A binder for this site on CsoR, a copper-sensing transcriptional repressor, has to handle two kinds of chemistry at once. The target's helices present nonpolar side chains interspersed with lysines, arginines and acids, so covering the oily surface risks cutting nearby charges off from water. All structures and binding effects described here are computed predictions, not measurements.

Target sequence: MNEEKMNNNRSNQDSDQELTREDVFKRLRRIEGQVKGLQRMLTEDKPCSEVLVQVAAVKAAMNKVGILIFQTHSKQCLENVLNGEKEKEIDNLMDLLNRFIK

Starting design: SLPPYLYKMLYIFDYLIILLKKVKNDFFEKYQAIEQFLAENPDEPEDERAAKRAAAAELAADIENTEADIRRLRRLVRRARRALQ

The predicted pose of the binder on its target:
């Protein structure tokens, strides 16, 4: 803990990425529970409309996870650019964004 | 040079904001649907009603978290725009 304070800039970047990674894991654990809930709904023969509402909720939660991952990576790319680094991955990010998240 | 990369970053951030607004609207629509169901069906079994209230509370938290993510991206947009000055 005390040693991490000696490098505030690196600590801040690592802390932001760890907070985002923890949030992604938390959301994935919730999605896992939602998927198990879907399996139980099918076993209990719940109405199709109720099942599809839950499918839509899982889909929305996964989309948010994808956006959060892109947001974190894009923040790092901006930091690299502002520090004077050439960031060759920006075109790849734009391509992935346009193809992956519509 | 710095400006071409910064314009590309602004494009990415603006696109992510649009996507997050869509995600927020989807959460809000689902939240409103649950609240309307609960108002229209007061005689549903209490265990089903409690489950729907819990789902609505999770959606409300998702809306707030998404708004926070939009604010974070807007700060990144401002940083990138200042760097173009």
């Amino acid at each position: 803990m005390n040693e991490e304070k000696m490098n505030n800039n690196r600590s801040n970047q690592d802390s932001d990425q760890e907070l985002t990674r923890e949030d992604v894991f938390k959301r994935l654990r919730r999605i896992e529970g939602q998927v198990k809930g879907l399996q139980r709904m099918l076993t209990e023969d719940k109405p199709c409309s109720e099942v599809l509402v839950q499918v839509a909720a899982v889909k929305a939660a996964m989309n948010k996870v994808g956006i959060l991952i892109f947001q974190t990576h894009s923040k790092q790319c901006l930091e690299n650019v502002l520090n004077g680094e050439k960031e060759k991955e920006i075109d790849n990010l734009m391509d992935l964004l346009n193809r992956f998240i519509k | 040079s710095l400006p071409p990369y910064l314009y590309k970053m602004l494009y990415i951030f603006d696109y992510l904001i649009i996507l997050l607004k869509k995600v927020k609207n989807d959460f809000f629509e689902k939240y409103q649907a649950i609240e309307q169901f609960l108002a229209e069906n007061p005689d549903e079994p209490e265990d089903e009603r409690a489950a729907k209230r819990a789902a609505a509370a999770e959606l409300a938290a998702d809306i707030e978290n998404t708004e926070a993510d939009i604010r974070r991206l807007r700060r990144l947009v401002r940083r990138a725009r200042r760097a173009l000055q």

This 85-residue minibinder meets the target with two helices, the first making mostly nonpolar contacts and the second mostly polar ones. Each variant is built on, and compared with, the working design, meaning the best so far. Residues belong to the binder unless identified as the target's.

## Variant 1: Ala55→Gln

Ala55, in the second helix, has no lasting contact with the target. Changing it to glutamine is computed to be neutral. Gln55 finds no steady partner either, which probably explains the indifference, and alanine stays.

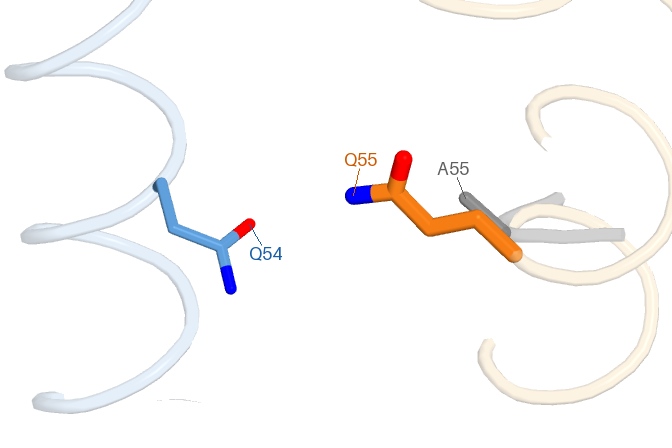
Ala55→Gln near target Gln54, with the old side chain in gray, the new one in orange and the target in blue. Throughout, dashed lines are the polar contacts of just the one model drawn; only those that persist from model to model count as bonds in the text.

## Variant 2: Asp69→His

Asp69, also in the second helix, forms a salt bridge with target Lys64 and rests against target Gln71. The calculation disfavors histidine here. His69 instead touches target Thr20, Asp23 and Leu68, hydrogen-bonding to the aspartate, while Asn65 gains hydrogen bonds to target Asp23 and Arg27. These additions apparently do not repay the lost charge pair.

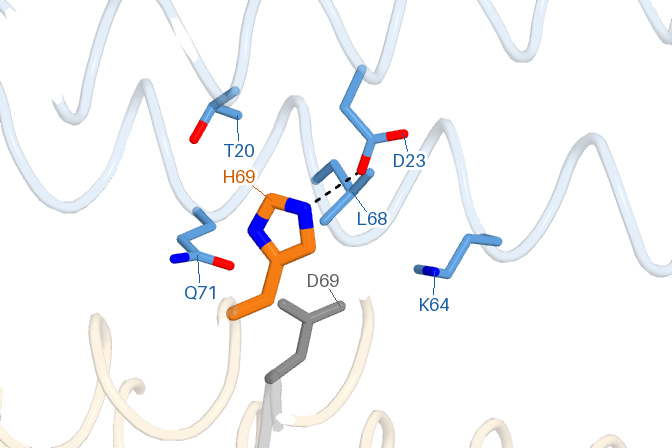
Asp69→His among target Thr20, Asp23, Lys64, Leu68 and Gln71.

## Variant 3: Phe13→Ala/Leu16→Met

In the first helix, Phe13 lies against target Ser74 and Leu78, and Leu16 against target Phe70. The double mutation is computed to be strongly unfavorable. The binder can no longer be placed reliably, so its contacts cannot be read. Removing the ring may leave a hole in the nonpolar interface, but the methionine could also contribute.

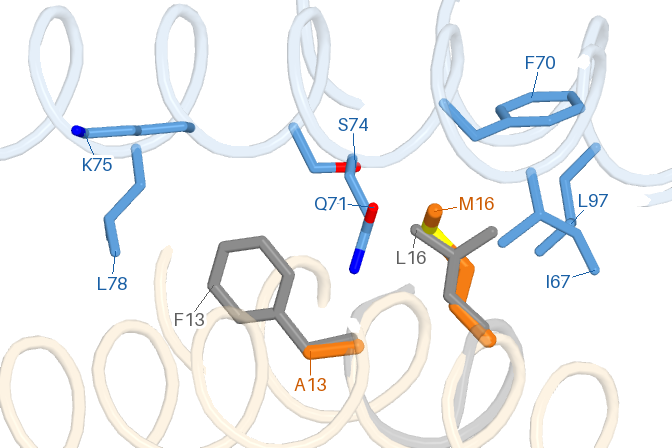
Phe13→Ala/Leu16→Met with target residues including Phe70, Ser74 and Leu78.

## Variant 4: Arg79→Glu

Late in the second helix, Arg79 pairs with the target's Glu79. Reversing its charge is expected to make little difference, and arginine is kept. The new glutamate has no steady target contact, suggesting that the salt bridge is worth little, as is common where water competes for both charges.

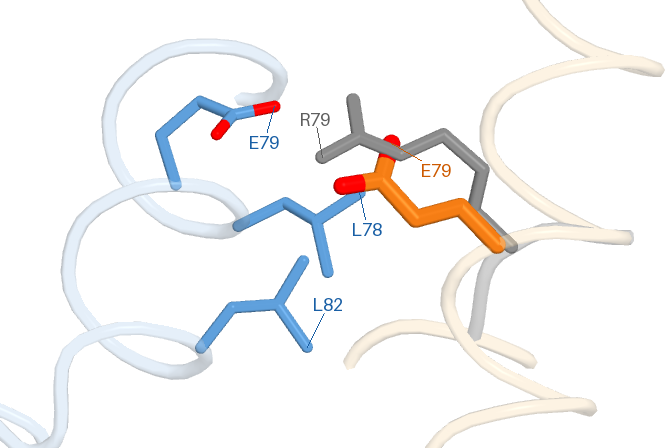
Arg79→Glu beside target Leu78, Glu79 and Leu82.

## Variant 5: Phe13→Trp

This mutation enlarges the ring that meets target Ser74 and Leu78. It is expected to hurt. Trp13 keeps target Leu78 and hydrogen-bonds to target Ser74, but contacts shift elsewhere: despite gains at Tyr5 and Ile12, Met9 loses target Cys77, Leu76 loses target Leu78, and Asp62 loses its bridge to target Arg27. The larger ring may disturb how both helices sit.

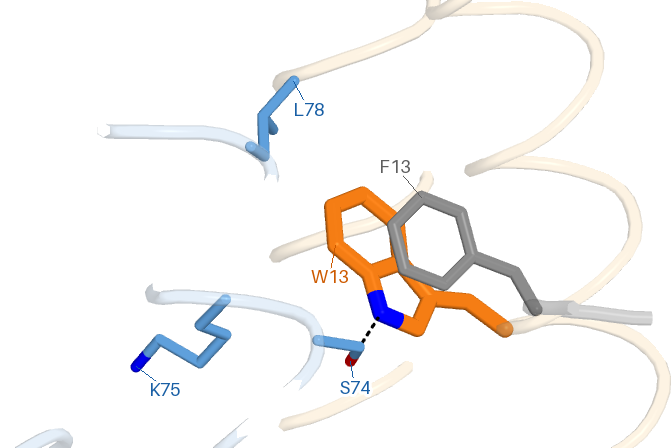
Phe13→Trp with target Ser74, Lys75 and Leu78.

## Variant 6: Leu73→Phe

Leu73, in the second helix, sits against target Gln71. Phenylalanine is strongly disfavored by the calculation. It touches the same residue, so the contacts do not explain the penalty, though a rigid ring might fit poorly in a space that accommodates leucine.

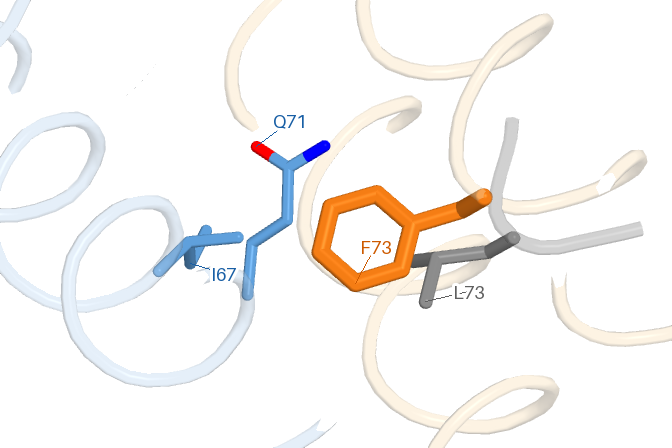
Leu73→Phe next to target Ile67 and Gln71.

## Variant 7: Lys8→Thr/Leu19→Tyr

In the first helix, Lys8 lies along target Ile90 and Met94 and forms a salt bridge with target Asp91, while Leu19 touches target Ile67 and Ile101. Together the mutations are computed to be unfavorable. Thr8 retains only target Ile90, and Tyr19 only target Ile67. Threonine lacks lysine's reach and charge, a plausible cost that cannot be separated from the effect of tyrosine.

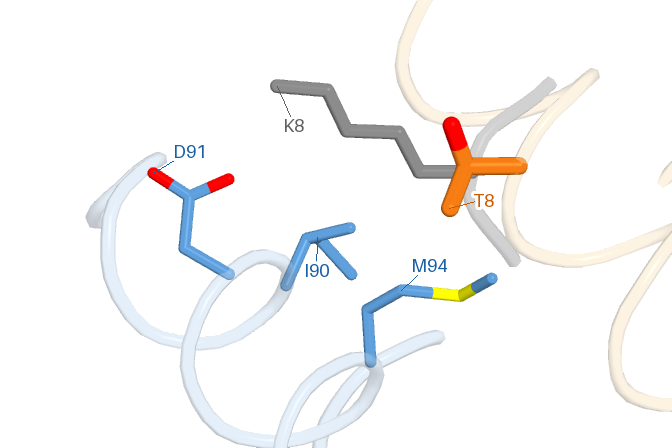
Lys8→Thr with target Ile90, Asp91 and Met94.

## Variant 8: Leu2→Val

Leu2, at the start of the first helix, touches target Val81. Shortening it comes out neutral in the calculation, and leucine remains. Val2 makes no lasting contact, while Ile12 picks up target Phe70. The contact at this tip appears dispensable.

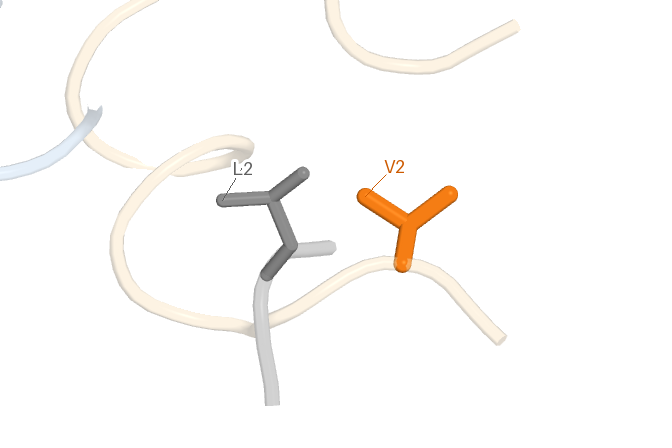
Leu2→Val, with the old binder laid onto the new pose and no target residue near enough to draw.

## Variant 9: Arg72→Val

Arg72, in the second helix, only grazes target Gln71. Valine is expected neither to help nor to hurt, and is not adopted. It brushes the same residue just as lightly, so length and charge seem to matter little here.

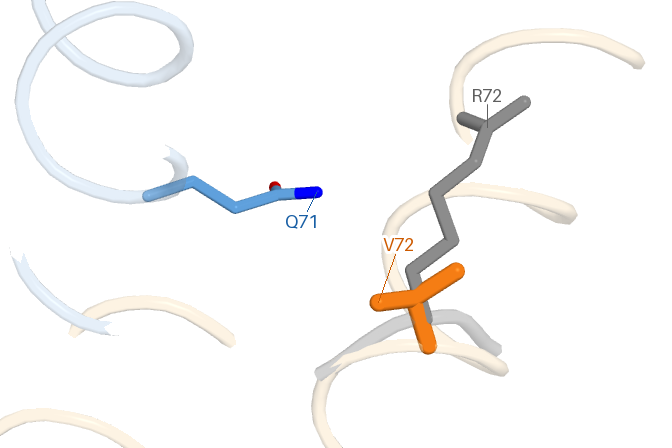
Arg72→Val near target Gln71.

## Variant 10: Leu19→Gln

Leu19, which contacts target Ile67 and Ile101, now changes alone to a polar side chain. The calculation favors the mutation, and it enters the working design. Gln19 only skims target Ile67, while Ile12 gains target Phe70 and Val23 loses target Lys64. These contacts do not clearly explain the gain. If the position is partly exposed, an amide may suit it better than a hydrocarbon.

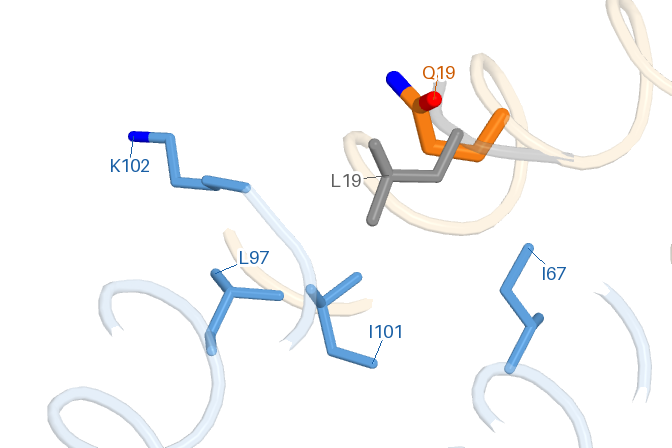
Leu19→Gln with target Ile67, Leu97, Ile101 and Lys102.

## Variant 11: Tyr15→Gln

One helical turn from Gln19, Tyr15 covers target Leu97, Ile101 and Lys102. Glutamine is computed to be favorable and is carried forward. Gln15 keeps only target Leu97, but Tyr5 gains target Val81, Ile12 trades target Phe70 for target Leu97, and Tyr11 hydrogen-bonds to target Asn98. A slimmer, flexible side chain may let the helix settle better, even though some contacts disappear.

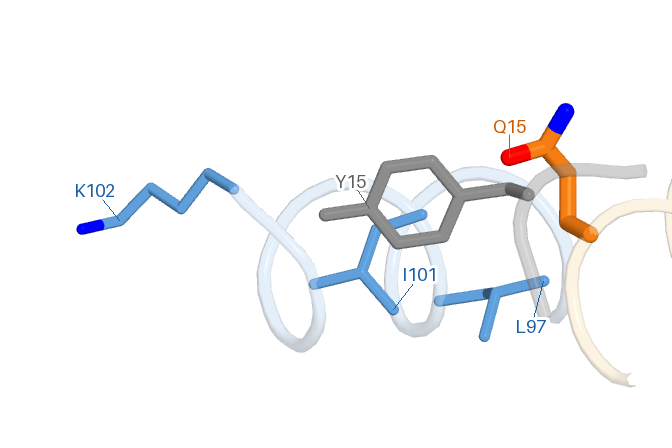
Tyr15→Gln beside target Leu97, Ile101 and Lys102.

## Variant 12: Leu6→Gln

Leu6, early in the first helix, rests on target Val81. Glutamine here is expected to hurt. Gln6 has no steady partner and, among other shifts, Tyr11 loses its hydrogen bond to target Asn98. Leucine probably supplies useful nonpolar cover for the valine. The substitution is the same as at position 19, which shows how much its predicted value depends on the surroundings.

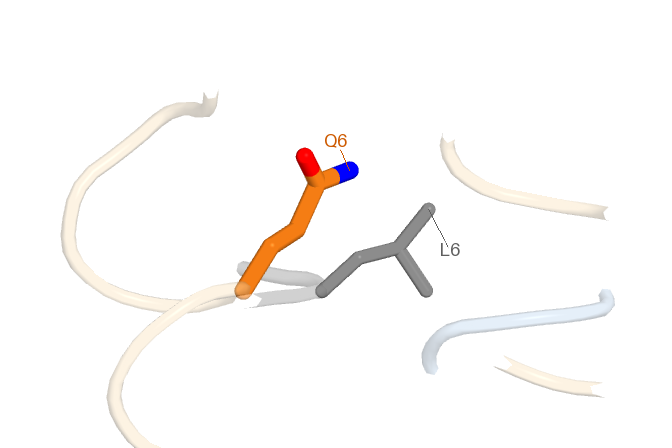
Leu6→Gln, with the old binder superimposed on the new pose and no target residue close enough to show.

## Variant 13: Arg79→Gln

This mutation removes the charge that pairs with the target's Glu79. The computed effect is negligible, so arginine stays. Gln79 lies against target Leu78 and Leu82 instead. Taken with the earlier charge reversal, this suggests that the salt bridge is optional.

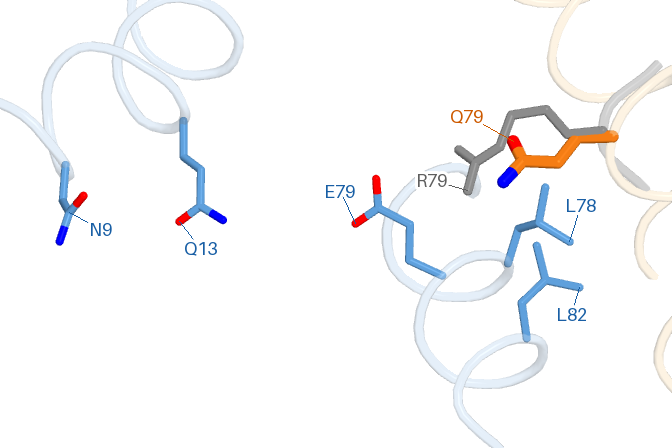
Arg79→Gln with target Asn9, Gln13, Leu78, Glu79 and Leu82.

## Variant 14: Arg72→Lys

Arg72, in light contact with target Gln71, is exchanged for another positive residue. The calculation shows no real preference, leaving the working design unchanged. Lys72 makes the same marginal contact, consistent with a tolerant position, although Glu58 loses a salt bridge to target Arg30.

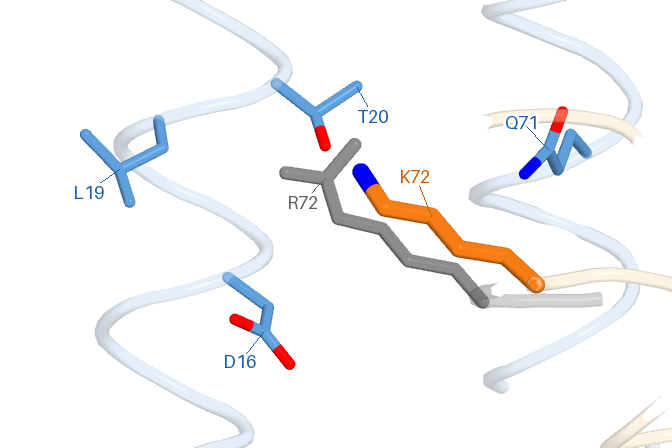
Arg72→Lys with target Asp16, Leu19, Thr20 and Gln71.

## Variant 15: Leu16→Phe/Asn65→Phe

Leu16 meets target Phe70, and Asn65, in the second helix, hydrogen-bonds to target Arg27. Two phenylalanines are expected to hurt badly. Phe16 spreads across target Phe70, Gln71, Ser74 and Leu97, while Phe65 loses the hydrogen bond and merely brushes target Lys64. Crowding at position 16, the lost polar partner at 65, or both could be responsible. Touching more residues need not mean fitting better.

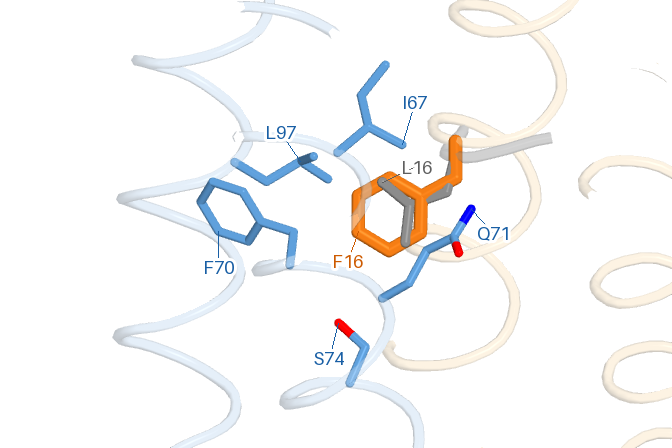
Leu16→Phe among target Ile67, Phe70, Gln71, Ser74 and Leu97.

## Variant 16: Lys8→Met/Asp62→Asn

Lys8 spans target Ile90, Met94 and Asp91, and Asp62, in the second helix, forms salt bridges with target Arg27 and Arg30. Neutralizing both is computed to be highly unfavorable. Met8 keeps only target Ile90, and Asn62 makes just a glancing contact with target Lys64. Because both replacements roughly preserve size, lost charge pairing is the likely cause, though each position's share is unknown.

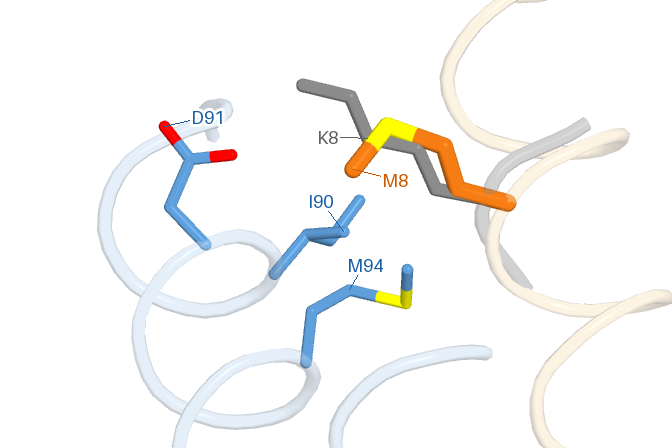
Lys8→Met beside target Ile90, Asp91 and Met94.

## Variant 17: Thr66→Trp

Thr66, in the second helix, hydrogen-bonds to target Lys64. The calculation heavily disfavors tryptophan. Trp66 leans on that lysine without the hydrogen bond. A bulky ring probably suits this charged neighbor poorly compared with a small hydroxyl, which can partly replace the water around an ammonium group.

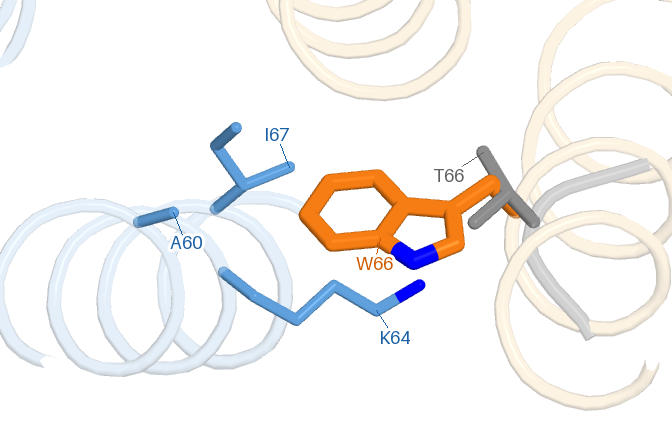
Thr66→Trp with target Ala60, Lys64 and Ile67.

## Variant 18: Lys30→Ile/Glu48→Asp

Neither Lys30 in the first helix nor Glu48 in the second has a persistent target contact. The pair of mutations is favored by the calculation, and both join the working design. Ile30 settles against target Ala56 and Ala57, and Asp48 forms a salt bridge with Lys46 in a target loop. Alanines offer a shallow nonpolar surface that plausibly suits isoleucine, and the shorter acid may position its charge better. Either mutation, or both, could account for the gain.

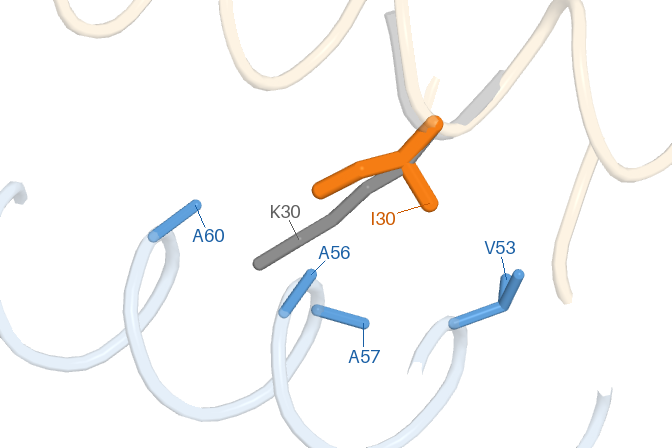
Lys30→Ile with target Val53, Ala56, Ala57 and Ala60, the old binder laid onto the new pose.

## The resulting design

The best design overall is variant 18, which carries Tyr15→Gln/Leu19→Gln/Lys30→Ile/Glu48→Asp. It is computed to be far more favorable than the start, and its interface is predicted with confidence.

Final sequence: SLPPYLYKMLYIFDQLIIQLKKVKNDFFEIYQAIEQFLAENPDEPEDDRAAKRAAAAELAADIENTEADIRRLRRLVRRARRALQ

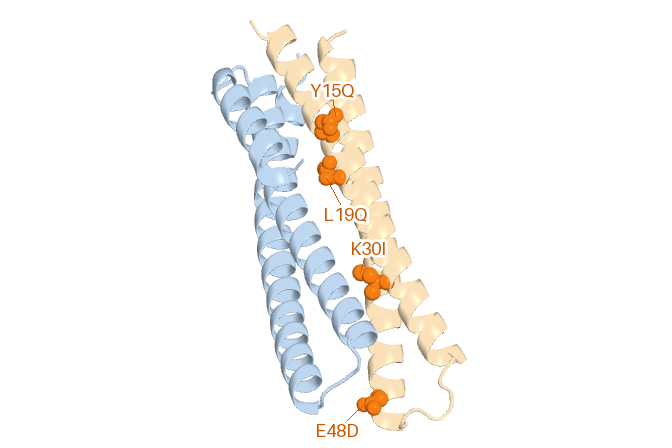
The whole final complex, with the target in pale blue, the binder in pale orange and side chains that differ from the start as orange spheres.

## What this target wants

The predictions favor a nonpolar stripe on the first helix. Leu6 covers target Val81, Phe13 meets target Ser74 and Leu78, and Leu16 meets target Phe70. Met9 and Ile12 complete the modelled stripe but are untested. Beside it, glutamine is preferred to the original residues at positions 15 and 19, near the target's C-terminus.

Around target Lys64, the predictions favor small polar partners, Thr66 and Asp69, with leucine at nearby position 73. Evidence from paired mutations, which is less specific, supports Lys8 opposite target Asp91, Asp62 and Asn65 by the target's arginines, Asp48 near target Lys46, and Ile30 on the target's alanines.

Positions 2, 55, 72 and 79 tolerate the substitutions tried. The predictions argue against aromatic bulk at 66 or 73, a larger ring at 13, glutamine at 6, histidine at 69, and removing the charges at 8 and 62 together.